User: The target is the immunity protein CdiI from Gammaproteobacteria: MFGIFSKGEPVSMEGELVQPSSIVINDYEEELHLPLSYWDIKDYKNSWLKSLGEGLSNKTHSALAVSMYEPEKTNFIFTWVLYFEDEKVYVQNNVIFLEECHGFSPENINKFIESRTTHDGDGMKISEWHTDLNSVLDFYHSLNN
The starting minibinder is: MRRRRREEREYSKEQAREIAERMRRYLEKLEREGDEEMLEEVRYQIPQLKHQGGFFKLIWELL

Backbone model:
Amino acid sequence: MFGIFSKGEPVSMEGELVQPSSIVINDYEEELHLPLSYWDIKDYKNSWLKSLGEGLSNKTHSALAVSMYEPEKTNFIFTWVLYFEDEKVYVQNNVIFLEECHGFSPENINKFIESRTTHDGDGMKISEWHTDLNSVLDFYHSLNN
Amino acid sequence: MRRRRREEREYSKEQAREIAERMRRYLEKLEREGDEEMLEEVRYQIPQLKHQGGFFKLIWELL
């Protein structure tokens, strides 16, 4: 199974409206709170739909943003990145630092994702999960509804 | 209560520490340059990390 799912109604946390959600990667689940000050939940879902469509089509990767603020008023975009390798999909956390991204906009988020690696430059393991292509396709199709 | 975080032990603390260090360096840069407007914006964003689960909360704990 794979997806990002809303959990109840928006709530205020630290003075900011957020959408409680979870990411599910097979038997792994992690809590998320999506900030709603810039994007609403439909904006997040539209972004995921576009990102997944690109990565599935060109068999590379898809970045799913889970924290979006006005790009000129932030430097950090928190993402979950899917790497497509045949029937297997690898999933990693990634933080995009906008000061390093010339010409960034939400529509080109996948451009700023590097190829998959399993260890950083110091030889330390990068956190990674996996799921199957069919689970990701099910989630992708659910976003059209 | 059933735990659903069976893969949590595979989090790379080193990866999270590197990210936290990059974020901290950016904040220090903003302070050094006196960019109070961007500091104010980022200060509203960072506290949300403490309410995330898993990896993003680990980044908060290392900041």
């Amino acid at each position: 199974m794979f997806g990002i799912f809303s959990k109840g109604e928006p709530v205020s946390m630290e003075g900011e409206l957020v959408q409680p959600s979870s990411i599910v990667i097979n038997d792994y689940e992690e809590e998320l709170h999506l900030p709603l000050s810039y994007w609403d939940i439909k904006d997040y879902k539209n972004s995921w739909l576009k990102s997944l469509g690109e990565g599935l089509s060109n068999k590379t990767h898809s970045a799913l943003a889970v924290s979006m603020y006005e790009p000129e008023k932030t430097n950090f975009i928190f993402t979950w990145v899917l790497y497509f390798e045949d029937e297997k999909v690898y999933v990693q956390n990634n933080v995009i630092f906008l000061e390093e991204c010339h010409g960034f906009s939400p529509e080109n988020i996948n451009k700023f994702i590097e190829s998959r690696t399993t260890h950083d430059g110091d030889g330390m393991k990068i956190s990674e999960w996996h799921t199957d292509l069919n689970s990701v396709l099910d989630f992708y199709h659910s976003l059209n509804n | 209560m059933r735990r659903r975080r069976r893969e949590e032990r595979e989090y790379s603390k080193e990866q999270a520490r590197e990210i936290a260090e990059r974020m901290r360096r950016y904040l220090e840069k903003l302070e050094r340059e006196g960019d109070e407007e961007m500091l104010e914006e980022v200060r509203y964003q960072i506290p949300q990390l403490k309410h995330q689960g898993g990896f993003f909360k680990l980044i908060w704990e290392l900041l």
Where does it sit?

Expert: Its helices cover a hydrophobic patch around CdiI's strand residues F76, F78, V95 and F97, bordered by acidic side chains. Its opening loop runs beside target K125 to W129. All structures and outcomes here are computed predictions, not measurements.

User: What do the binder changes R22K, Y26L, H51F and F55L do?

Expert: They are predicted to weaken binding. F51 keeps the histidine's packing but cannot hydrogen-bond to target E14, and the shorter L26 no longer reaches target E99. Either loss may contribute.

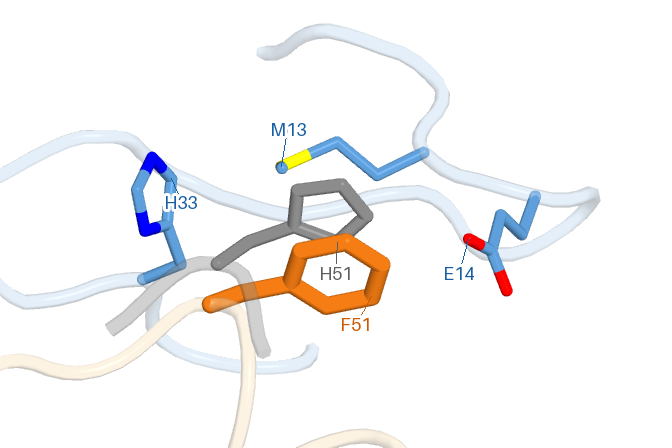
H51F beside target M13, E14 and H33, with the old side chain gray, the new one orange and target residues blue. Here and below, any dashes link polar atoms that lie close in one sampled model; a bond that most other predictions lack is treated as absent in the text.

User: What about S12A, R22K and Q45M?

Expert: This mutant is far less likely to bind than the start, by the model, and has no reliable pose. It removes side chains that hydrogen-bond to CdiI, S12 to target K125 and Q45 to target K73 and T74, a plausible cost.

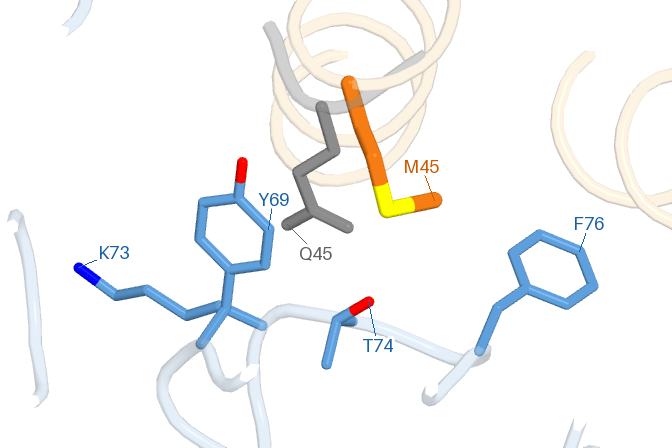
Q45M beside target Y69, K73, T74 and F76.

User: And M23L, Y26I, K29R and Q45V?

Expert: Binding is predicted to weaken. The pose is uncertain, but the branched replacements in helix 1 may fit poorly around target F76, which both M23 and Y26 touch.

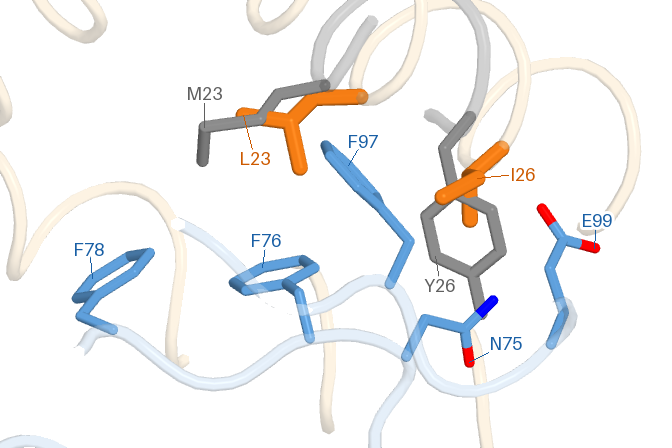
Y26I and M23L beside target F76, F78, F97 and E99.

User: How do R22K, Q48M and Q52M fare?

Expert: They are predicted to strengthen binding, and all carry forward in the best design so far. In helix 2, M48 trades hydrogen bonds for packing against target M13, E14, E16 and V18. M52 leaves target L32 and H33 for V66, S67 and F78, while K22 keeps the salt bridge to target E100. Flexible, nonpolar methionines probably suit these surfaces, though no change is isolated.

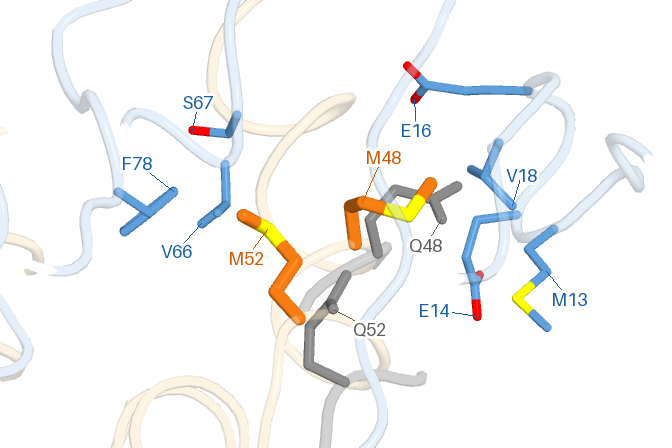
Q48M and Q52M beside target M13, V18, V66 and F78.

User: From there, what about R3K, Y11I, E41F and F55Q?

Expert: Predicted binding weakens sharply. I11 loses the tyrosine's hydrogen bonds to target Y28 and E30, while F41 broadens its packing. Q55 gains hydrogen bonds but removes an aromatic ring from target N93, possibly a poor trade.

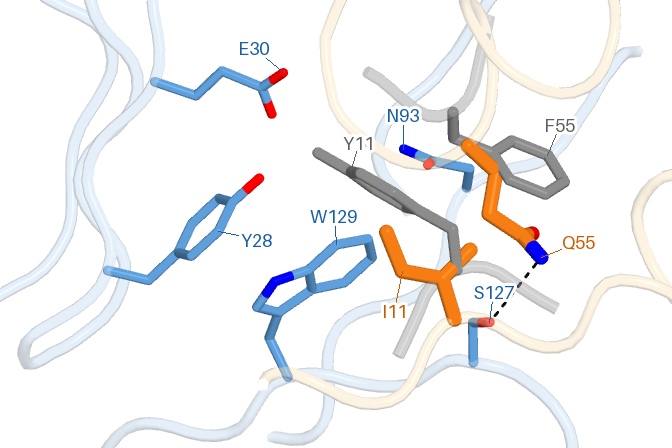
Y11I and F55Q beside target Y28, E30, N93 and S127.

User: And R6P, Y11I and P47R?

Expert: Predicted binding is about unchanged, so none is kept. I11 still touches target W129, and R47 forms a salt bridge with target E14. The tyrosine's hydrogen bonds seem either dispensable or compensated.

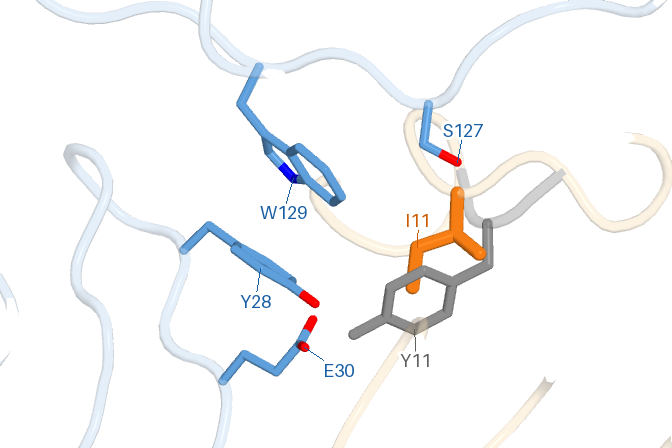
Y11I beside target Y28, E30 and W129.

User: What follows from Y26L, H51F, M52Q and F55L?

Expert: By the model, binding becomes far less likely. Q52 returns to target H33, giving up V66 and S67, and F51 lacks the hydrogen bond to target E14. Together these may loosen the end of helix 2.

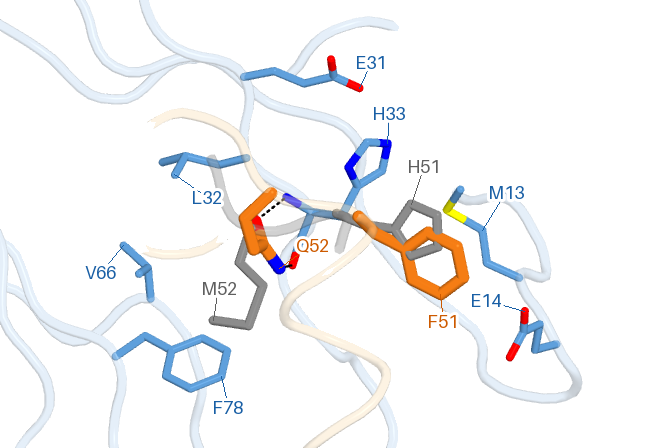
H51F and M52Q beside target E14, H33, V66 and F78.

User: How about K22V, M23L and H51V?

Expert: They are predicted to weaken binding greatly. No dependable pose emerges, but valine can reproduce neither K22's salt bridge to target E100 nor H51's hydrogen bond to target E14.

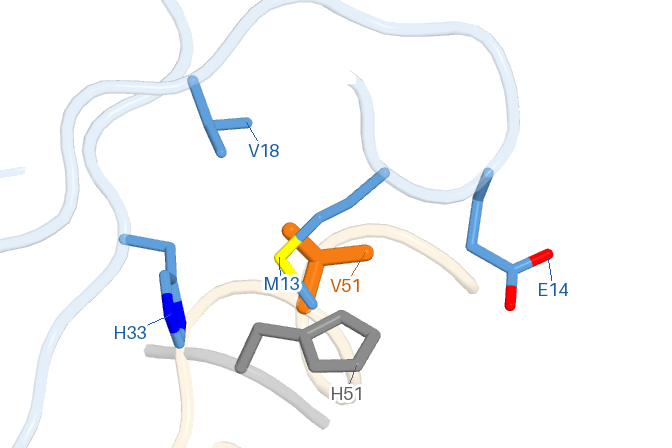
H51V beside target M13, E14, V18 and H33.

User: And R3S, E18N and M48L?

Expert: This mutant is much less likely to bind, by the model. N18 removes a negative charge near target D120 and D122, which should help. However, L48 abandons the target's M13 to V18 stretch for Y69, perhaps outweighing that relief.

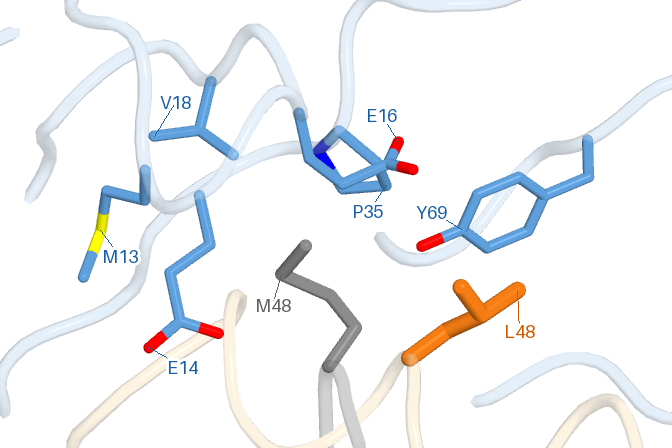
M48L beside target M13, E16, V18 and Y69.

User: What do R9V, E41Q, Q45Y and G53W do?

Expert: A large weakening is predicted. Y45 adds packing on target F76 and W53 rests on target E30, but binder S12 loses its contacts with target K125 and I126. Replacing the flexible glycine between helices may strain the fit.

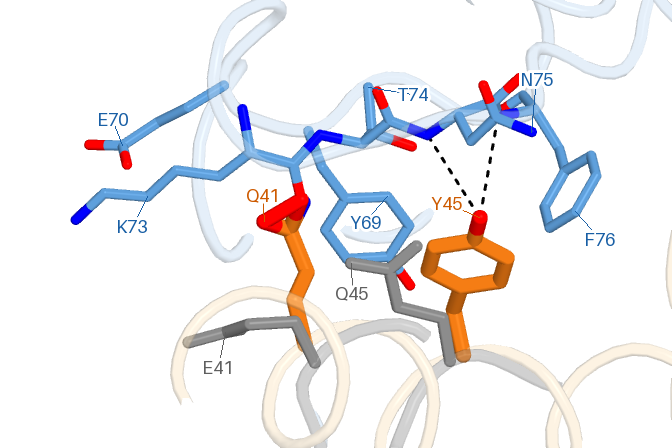
Q45Y and E41Q beside target Y69, K73, T74 and F76.

User: What about E10Y, Y26S, M52Y and G53M?

Expert: The model makes binding far less likely, and cannot place the binder reliably. Serine may be too small to cover target N75 and F76, and tyrosine too bulky for M52's spot near target V66.

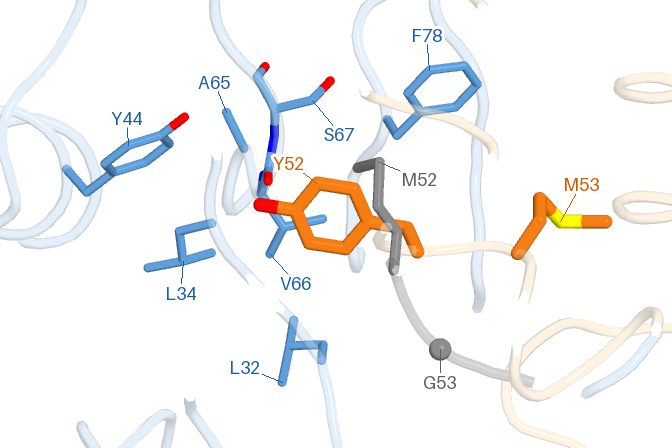
M52Y and G53M, laid onto the earlier design's pose, beside target L32, V66, S67 and F78.

User: And Y11K, E18D, I19T and H51E?

Expert: These are predicted to weaken binding severely. E51 brings a negative charge near target E14 and E16, and T19 puts a polar group against target F78 and V95. Both look unfavorable, and the pose shifts, undoing binder S12's hydrogen bonds.

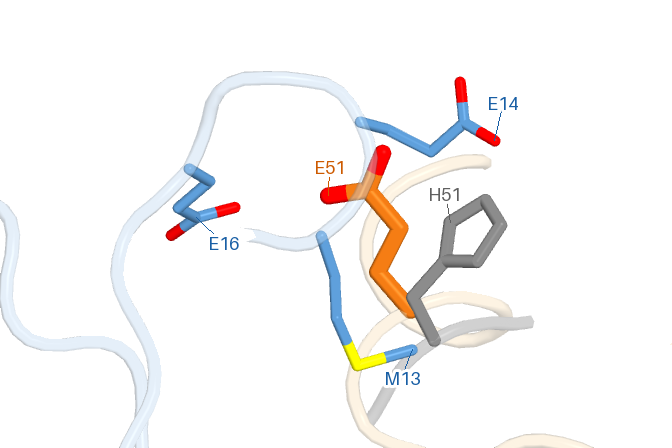
H51E beside target M13, E14 and E16, with the old binder laid onto the new pose.

User: How do R5K, R9V, S12E and Q15V fare?

Expert: Binding is much less likely, by the model. The side-chain hydrogen bonds from S12 and Q15 to the backbone of target K125 and S127 disappear, and binder Y11 changes partners. These polar residues probably position the start of helix 1.

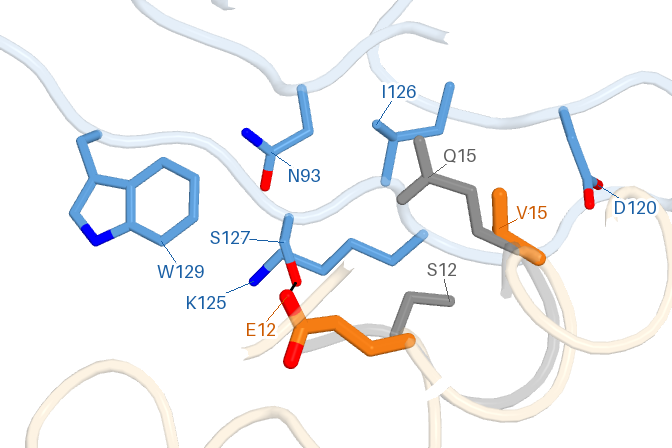
S12E and Q15V beside target K125, I126 and S127.

User: What about R5N, Y26L and F56L?

Expert: Predicted binding is far weaker. L56 in helix 3 keeps target F78 and N93 but loses V95, while L26 loses target E99. The larger aromatic rings likely cover these surfaces better.

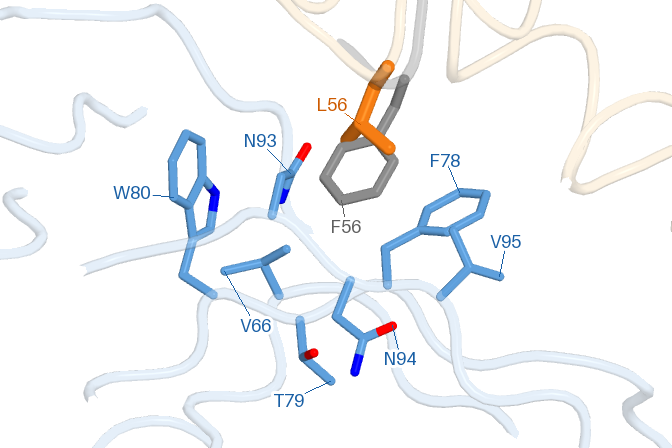
F56L beside target F78, N93 and V95.

User: And R3K, Y11I, Y26L and M52E?

Expert: By the model, this mutant is far less likely to bind. E52 hydrogen-bonds to target H33 and leaves V66, S67 and F78, a largely nonpolar spot that presumably disfavors charge. L26 again misses target E99.

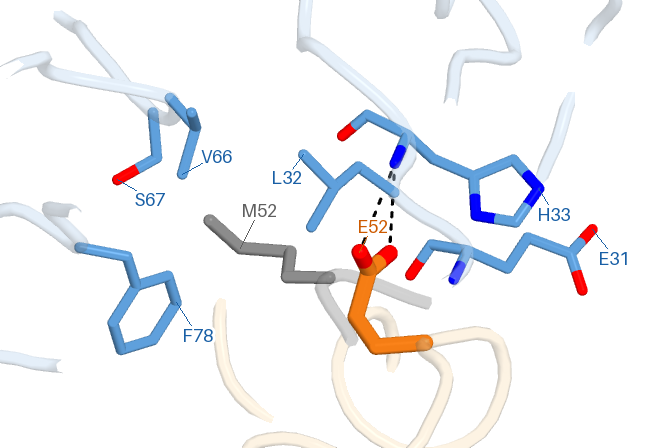
M52E beside target H33, V66, S67 and F78.

User: What comes of R3Q, R5K, H51L and F55M?

Expert: They are predicted to weaken binding greatly. L51 retains the backbone hydrogen bonds to target H33 but loses the side-chain bond to target E14. M55 still touches target N93, though without a ring. Either difference could matter.

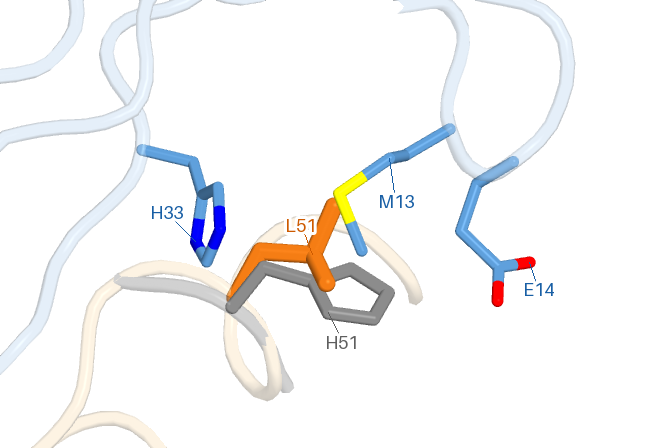
H51L beside target M13, E14 and H33.

User: How about Y11E, E41Q, L49M and G54H?

Expert: The mutant is about as likely to bind, by the model, so the best design so far stands. E11 moves to target K125, while Q41, M49 and H54 preserve contacts with target K73, F78 and E30, respectively. These positions appear tolerant.

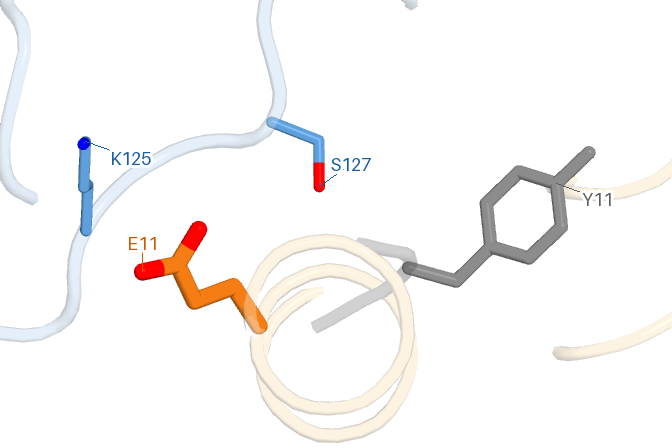
Y11E beside target K125 and S127, with the old binder laid onto the new pose.

User: And M1L, M38K, E41F and L49I?

Expert: They are predicted to strengthen binding, and all are kept. Where E41 touches only target K73, the F41 ring also covers Y69 and T74. K38 largely withdraws, I49 stays on target F78, and L1 has no lasting contact. Binder Y44 and Q45 gain hydrogen bonds to target E16 and F76. The broader packing may help, though E41F does not rescue the earlier mutant containing F55Q.

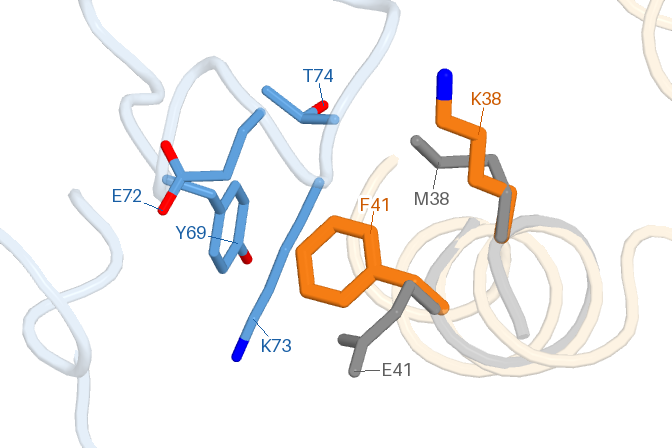
E41F and M38K beside target Y69, E72, K73 and T74.

User: Which design is best overall?

Expert: The one carrying M1L, R22K, M38K, E41F, Q48M, L49I and Q52M. Its interface is confidently predicted, and it is far more likely to bind than the start, by the model.
Its sequence is: LRRRRREEREYSKEQAREIAEKMRRYLEKLEREGDEEKLEFVRYQIPMIKHMGGFFKLIWELL

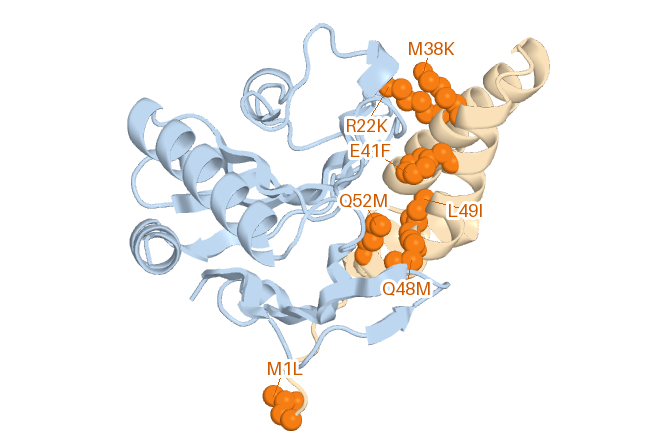
The final complex, with the target pale blue, the binder pale orange and side chains that differ from the start as orange spheres.

User: What does this target want from a binder?

Expert: The predictions favor a hydrophobic center with polar anchors around it, though grouped changes make each position's role an inference. Binder I19, M23, Y26, I49 and F56 cover target F76, F78, V95 and F97. Methionines at binder 48 and 52 and aromatic rings at 41 and 55 extend that packing.

Around it, the favored designs keep H51 bonded to target E14, S12 and Q15 to the backbone of target K125 and S127, and Q45 to target T74. A positive side chain at binder 22 faces target E100. Binder positions 11 and 49 allow some variety.

The predictions argue against polar residues at binder 52, replacing H51, shrinking the rings at 26, 55 or 56, adding bulk at G53, and placing an acid near target E14 and E16.